# Nanobody substitutions against an Alistipes helix-turn-helix regulator

The target was a helix-turn-helix transcriptional regulator from Alistipes, or possibly one domain of it. The binding site lay across helices and loops in the C-terminal half of the chain and extended to its tip.

Target sequence: MRDAELFARIEYLMQTEGVYRQNDLTIERLAERLDTNRTYISRAINQQAGKTFSSYVNSYRIDEAVRRLSDVDDDTPLKALAQTLGYNHLQTFYTSFQSAIGMPPSKYREKLLKLHREHQL

Starting nanobody (VHH): EVQLVESGGGVVQPGGSLRLSCVASRILFRGFIMAWYRQTPGNQRDWLATITIFSIKKYADSVKGRFTVSRDNAKNTVYLQMNSLRPEDTALYYCRDEILDYWGQGTLVTVSS

Here is the predicted structure of the unmutated complex.
């Protein structure tokens, strides 16, 4: 199976089934699901996205976090949001979000709410 | 460190148009929420427009219909298209990253007959 074809199947699982939300997702579980091995999964992700498996999964989780935290009508508590996104610990979510966005998710939500109250968003 | 650089300011007659650009000069600019402001002497900076990374836009009433904010994420650039310019649009124009609180240095727009 070619790297691009395998990557397209991985992308389909991420985008359509949201497998990044599974707290027990591993490269091995993904490889089993796709009837392949971890070496092929890792290579396909690296060649097509330039990322490790862990970084690739986190990118989907953080993208959804940003979308939900930017929605002022979504008041999901941060602990529940982290669990929904597949993080086993709230601290891991905070660390991953801060690394990707440059601030904790609570401060991000606060800034979005302030902009909305001021009619600037 | 992200550095924001505005350009495209200048002198234009009333009714004219200008397009401002705001370019991030450093790597990994994300610009999740970007905004344009302007400032006249002796006044606070006035908010003009906001654009999200998903291209959701909002405008101040004073510029709605005349100004359009847009972005090219591949170029790390945000734009402000200013049409039907009036003398009261004369100001120093700034872009801002609303998430990281970075300001550009500003670009001067002068609208004079």

All structures and binding outcomes reported here were computed, not measured. Residues are numbered sequentially along each chain, without an antibody numbering scheme. Every substitution was made in the binder, and each variant was built on and compared with the baseline, the best design up to that point.

## 1. I56→R and I99→T

The predicted binding outlook for I56→R with I99→T was negative. In CDR2, I56 had no steady partner, and arginine only grazed target L121. In CDR3, I99 had rested against target M103 and Y108, whereas threonine kept only Y108. The pose shifted, separating binder F32 from target V66 and binder Y37 and W47 from target Q120. Neither substitution could be blamed individually from this variant.

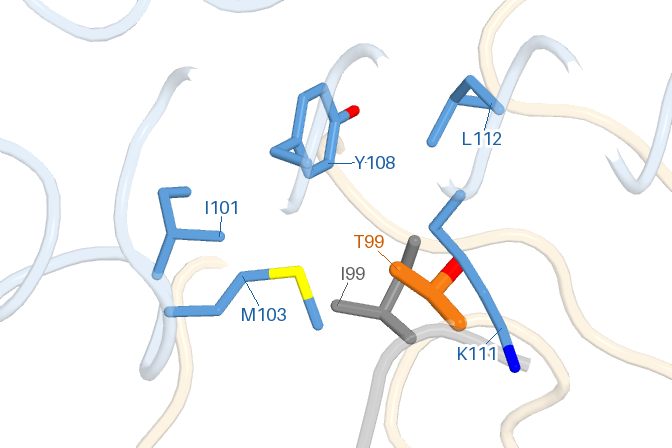
I99→T near target M103 and Y108, with the old side chain in gray, the new one in orange and target residues in blue. In every panel, a dashed line is a polar contact in that particular model; the text goes by what most predictions agree on, which may be fewer bonds.

## 2. R30→Y

Following R30→Y, the complex was predicted to be less stable. R30 in CDR1 had lain against target A100 and hydrogen-bonded to its backbone. The variant could not be placed reliably, so its contacts were unknown. A rigid ring may have been a poor replacement for arginine's long, flexible hydrogen-bond donor.

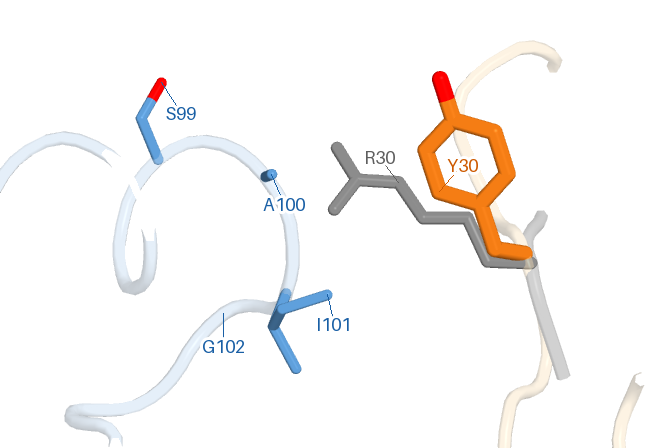
R30→Y beside target A100 and I101.

## 3. I99→T

I99→T alone yielded a binder expected to grip the target far less firmly than the baseline. No dependable pose emerged. Threonine is smaller and more polar than isoleucine, which suggested that the starting design relied on nonpolar contact with target M103 and Y108 here.

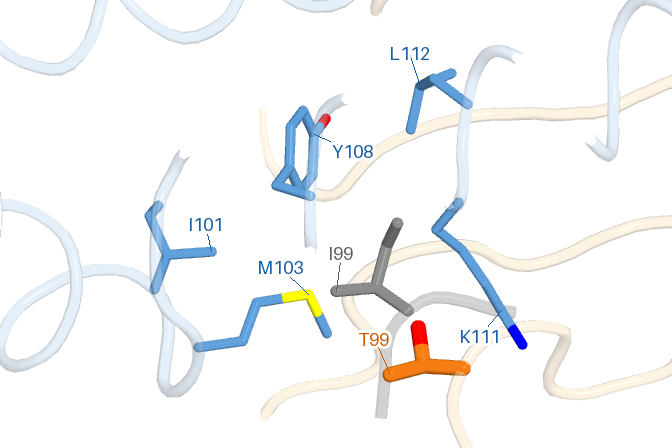
I99→T with target M103, Y108 and L112.

## 4. D101→N

For D101→N, the computed outlook was unfavorable. D101 in CDR3 had formed a salt bridge with target K111, and the variant's position on the target was uncertain. Asparagine keeps roughly the same shape without the charge, so the ion pair probably mattered.

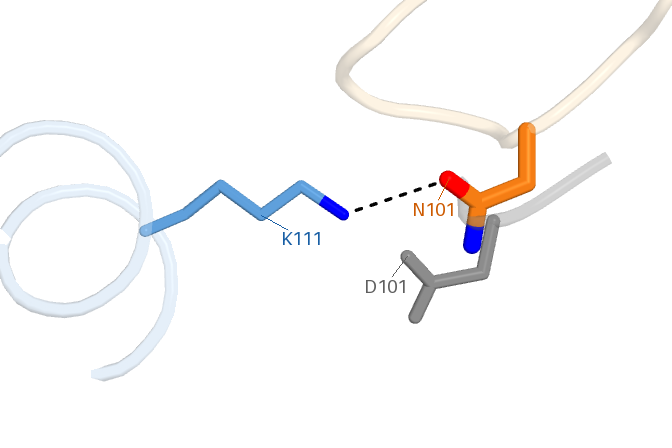
D101→N opposite target K111.

## 5. K58→A

After K58→A, the modelled complex was much less stable. K58 in CDR2 had lain along target Q120 and L121, and the alanine variant had no well-defined binding mode. A methyl group presumably could not cover the end of the target chain as lysine's long side chain had.

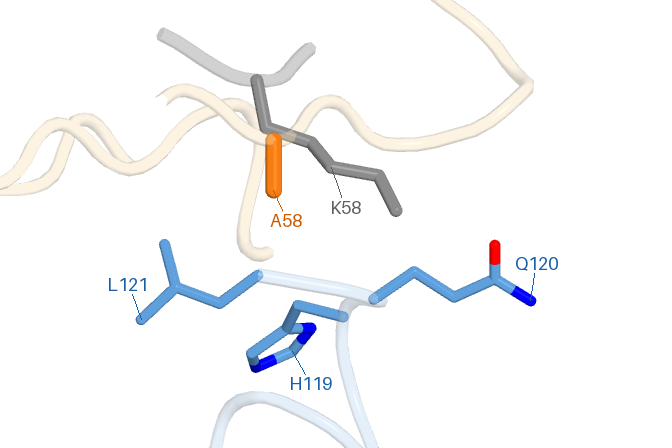
K58→A near target Q120 and L121.

## 6. I99→V

I99→V gave a binder predicted to hold the target about as firmly as the baseline, and it was not retained. Valine preserved the contacts with target M103 and Y108, while binder T52 gained one with target L121. Because valine and threonine are similar in size, polarity was the likelier cause of the loss in variant 3.

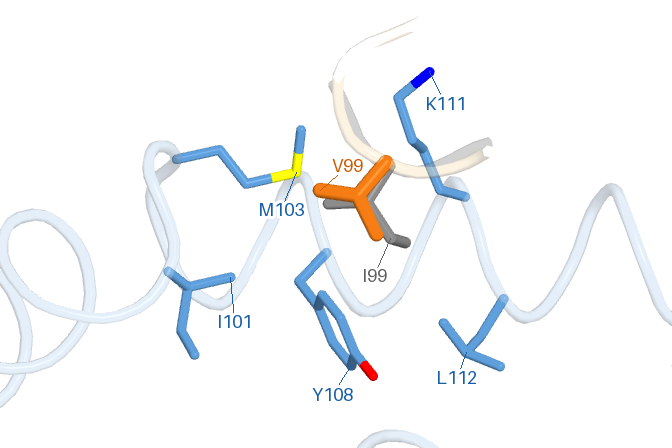
I99→V alongside target M103 and Y108.

## 7. R30→Y and D101→E

Binding prospects for R30→Y with D101→E were computed to be poorer. The original residues had hydrogen-bonded to the backbone of target A100 and paired with target K111, respectively, and the variant gave no trustworthy pose. Since R30→Y had been unfavorable alone, the effect of the longer acidic side chain remained unresolved.

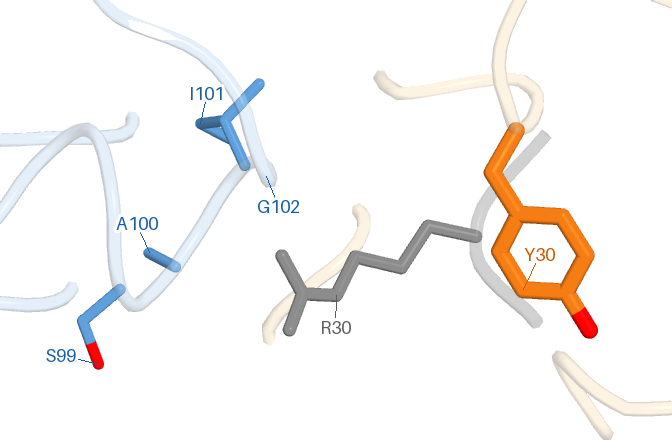
R30→Y near target A100, I101 and G102.

## 8. I99→P

With I99→P, the predicted stability of the complex fell sharply. No reliable arrangement replaced the one in which I99 met target M103 and Y108. Proline restricts the backbone and lacks an amide hydrogen, so it may have distorted CDR3.

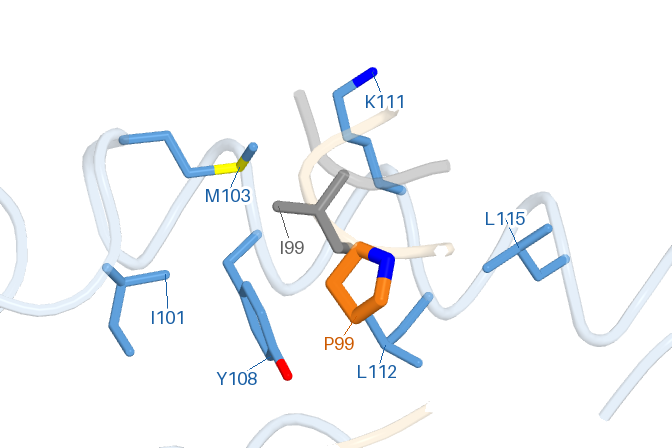
I99→P with target M103, Y108 and K111.

## 9. G31→Y

G31→Y yielded a binder expected to grip the target more firmly, and it became the baseline. Glycine in CDR1 had made no lasting contact. Tyrosine settled against target I62, D63, V66 and I101 and hydrogen-bonded to D63. Binder F32 gave up target V66 and I101, and binder I53 replaced F54 against V66. Tyrosine apparently suited this patch because its ring could cover nonpolar residues while its hydroxyl could satisfy the neighboring acid.

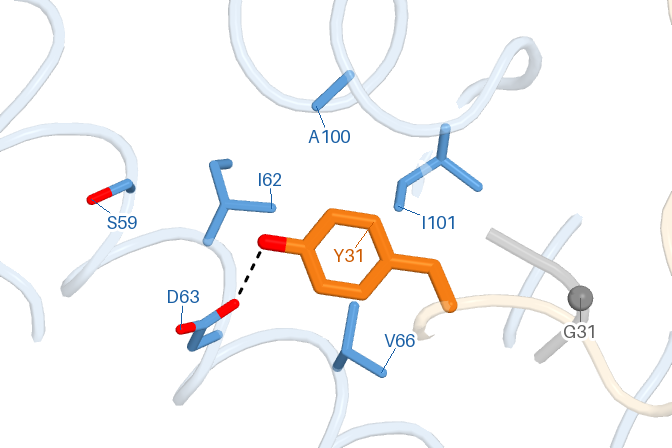
G31→Y among target I62, D63, V66 and I101, with the old binder laid onto the new pose.

## 10. L28→N and I99→T

The modelled outlook for L28→N with I99→T was positive, and both were carried forward. L28 in CDR1 had touched target A100, whereas asparagine had no steady partner. T99 kept target Y108 but lost M103. Elsewhere, binder Y31 gained a backbone hydrogen bond with target Y108, F32 regained target I101, and T52 reached target L121. Binder W47, T50 and K58 let go of target Q120.

The contrast with variants 1 and 3 showed that the effect of T99 depended on its context. Y31 may have reduced the reliance on position 99, but the contributions of N28 and T99 were not separated.

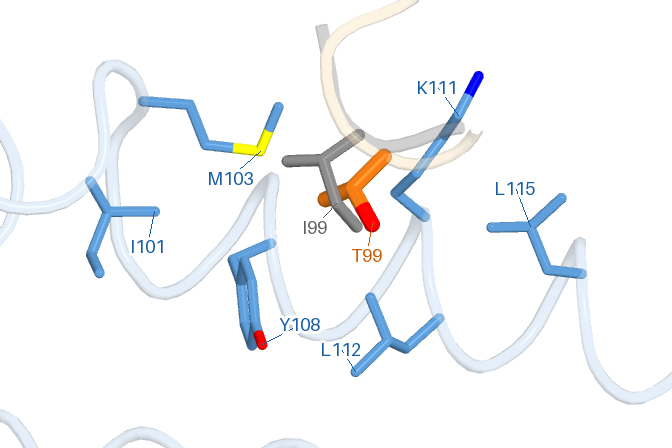
I99→T near target M103, Y108 and L112.

## 11. F32→Y and E98→I

Following F32→Y and E98→I, the complex was computed to be far less stable. F32 had pressed against target I101, but tyrosine only brushed A100 and I101. I98 kept the glutamate's contact with target L115 and added K111, including a backbone hydrogen bond. Binder W47 and T50 recovered target Q120. However, binder Y31 lost target V66 and its bond with Y108, and I33 lost target L115. Weaker CDR1 contacts plausibly outweighed the gains, although either substitution could have been responsible.

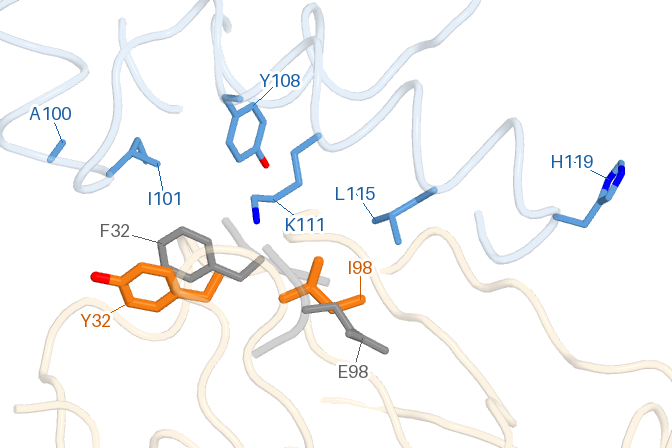
F32→Y and E98→I with target A100, I101, K111 and L115.

## 12. R30→Y

On this baseline, R30→Y produced a binder predicted to hold the target less firmly. R30 now formed a salt bridge with target D63, which tyrosine replaced with a hydrogen bond and close contact. Binder Y31 lost its packing with D63 and its bond with target Y108, and I53 left target S70, although K58 regained target Q120. A neutral ring probably complemented the acid less well and may have disturbed Y31.

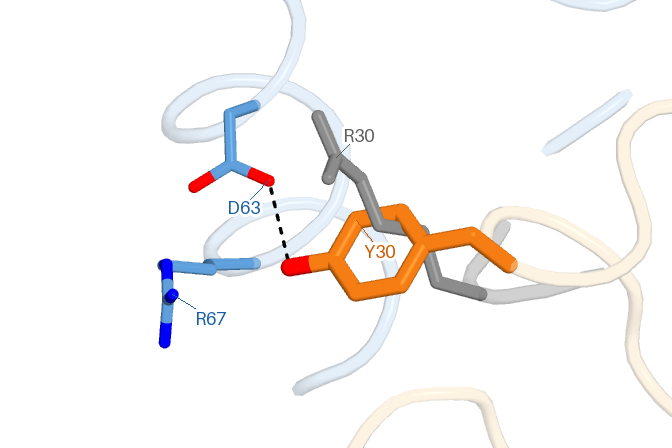
R30→Y beside target D63 and R67.

## 13. I53→L

The predicted outlook for I53→L was favorable, and the variant became the baseline. I53 in CDR2 had touched target V66 and S70, while leucine retained only S70. The contacts did not explain the gain, though moving the branch point away from the backbone may have eased the loop's fit.

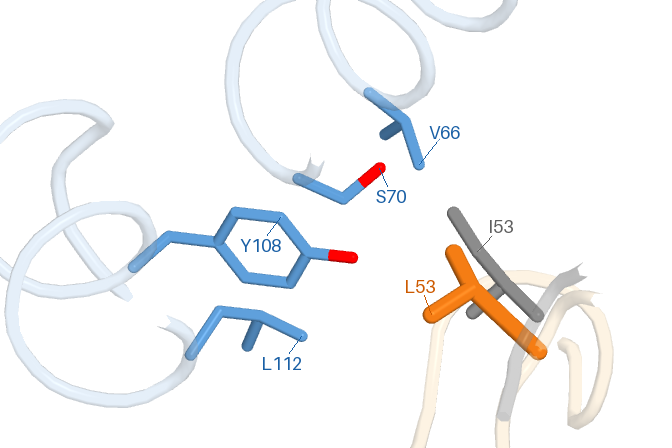
I53→L near target V66 and S70.

## 14. I56→N

After I56→N, the modelled complex was about equally stable, and the baseline was unchanged. Isoleucine had no persistent contact, and asparagine only skimmed target L121, as arginine had. The position appeared to be peripheral.

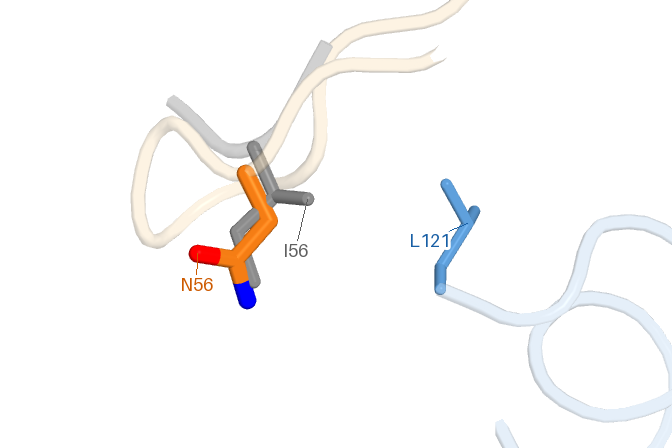
I56→N near target L121.

## 15. F54→T and T99→Q

F54→T with T99→Q yielded a binder with a weaker expected grip. The pose changed. F54 had rested on target S70, whereas T54 met target S59 and I62 and hydrogen-bonded to the S59 backbone. T99 had lain against target Y108 and L112, whereas Q99 touched S70 and made a hydrogen bond with Y108 and a backbone one with H116. These new bonds apparently did not compensate for leaving the earlier arrangement, and neither substitution was isolated.

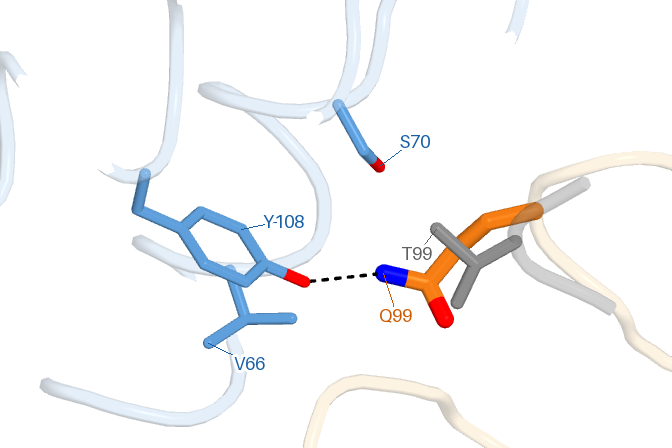
T99→Q with target V66, S70 and Y108, showing the old binder laid onto the new pose.

## 16. F54→K

For F54→K, the computed binding outlook was positive, and lysine was carried forward. F54 had contacted target S70, but K54 had no steady partner, and binder L53 also lost S70. The contacts did not account for the improvement, although they suggested that covering S70 was dispensable.

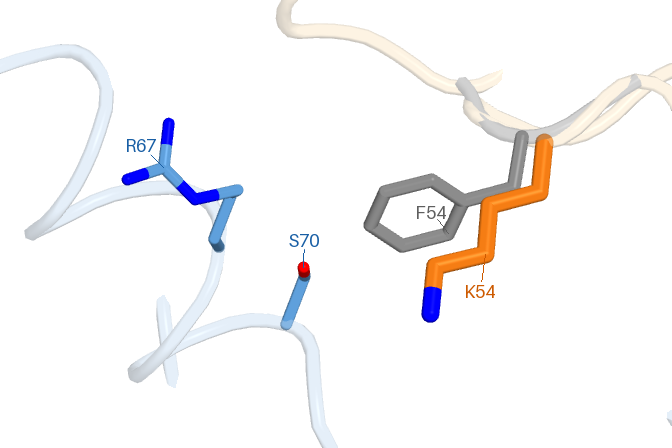
F54→K near target R67 and S70.

## 17. T52→S

Following T52→S, predicted stability was essentially unchanged, and the substitution was not kept. Serine in CDR2 maintained threonine's contact with target L121. Binder I33 also reached L121, while K58 moved from it to target Q120. The methyl group of T52 therefore seemed unnecessary.

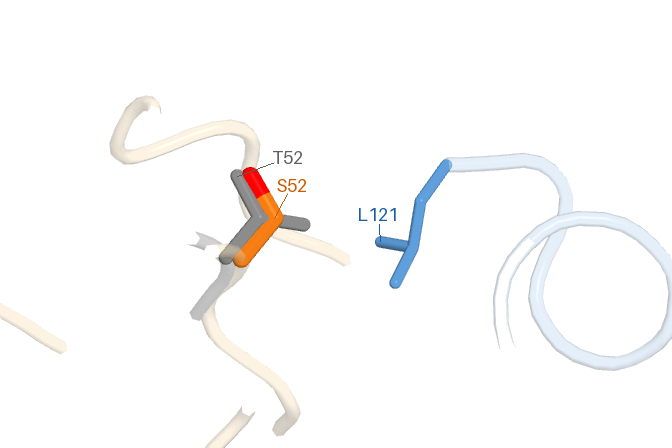
T52→S beside target L121.

## 18. Y31→Q and T50→Q

Y31→Q with T50→Q gave a binder predicted to grip the target much less firmly. Y31 had covered target V66 and I101 and hydrogen-bonded with D63 and Y108, while T50 in CDR2 had rested against target H119. The variant could not be positioned with confidence. Loss of the aromatic ring was a plausible cause, given variant 9, but the longer side chain at position 50 may also have contributed.

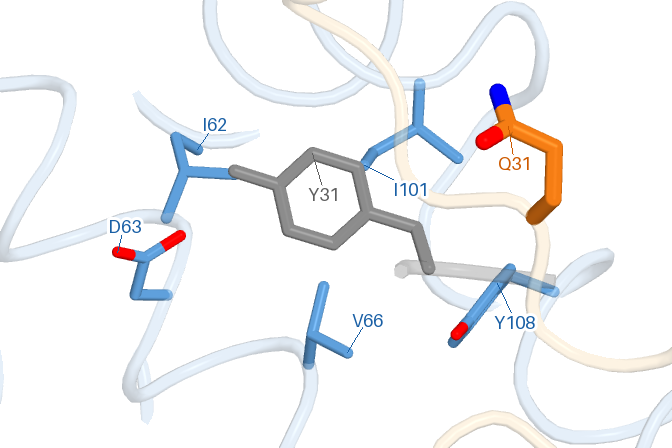
Y31→Q among target D63, V66, I101 and Y108, with the variant laid onto the earlier design's pose.

## 19. I33→V

The modelled outlook for I33→V was neutral, and isoleucine was retained. Both side chains sat against target L115, suggesting that the smaller branched residue sufficed for this CDR1 contact.

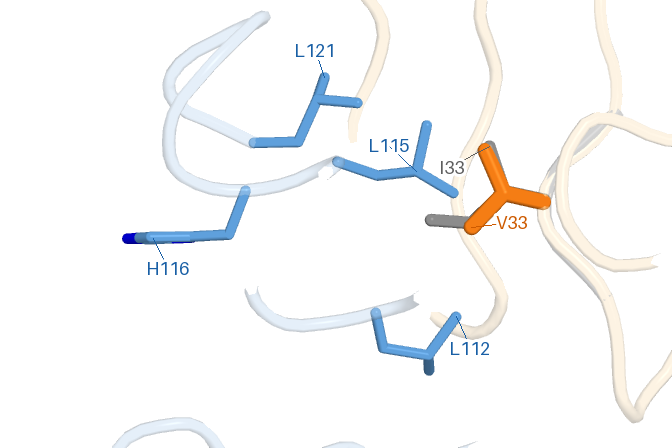
I33→V near target L112 and L115.

## Final design and target preferences

The best design was variant 16, which carried L28→N, G31→Y, I53→L, F54→K and I99→T. It was predicted to bind far better than the starting nanobody, with a confidently modelled interface.

Final sequence: EVQLVESGGGVVQPGGSLRLSCVASRINFRYFIMAWYRQTPGNQRDWLATITLKSIKKYADSVKGRFTVSRDNAKNTVYLQMNSLRPEDTALYYCRDETLDYWGQGTLVTVSS

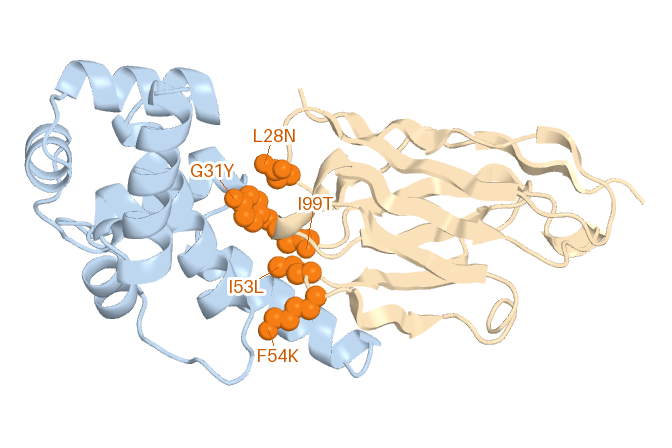
The whole final complex, with the target in pale blue, the binder in pale orange and side chains that differ from the start as orange spheres.

The predictions favored a largely nonpolar interface flanked by complementary charges. In CDR1, they favored tyrosine at position 31, covering target V66 and I101 and hydrogen-bonding with D63 and Y108. Beside it, binder F32 met target I101 and Y108, and either isoleucine or valine at 33 served against target L115. The preferred charges were binder R30 opposite target D63 and binder D101 opposite target K111.

In CDR3, binder E98 touched target L115, L100 touched target M103, and T99 lay against target Y108 and L112. Position 99 initially suited a branched nonpolar residue, and threonine succeeded only alongside Y31 and N28. At the target's C-terminus, binder W47 and T50 met H119, while a small side chain at 52 and the long K58 met L121. Leucine at 53 and lysine at 54 were favored without steady contacts to explain why.

The predictions argued against tyrosine at 30, removing the charge at 101, alanine at 58 and proline at 99. They also disfavored the paired substitutions that disturbed Y31 or F32, even when new contacts appeared elsewhere.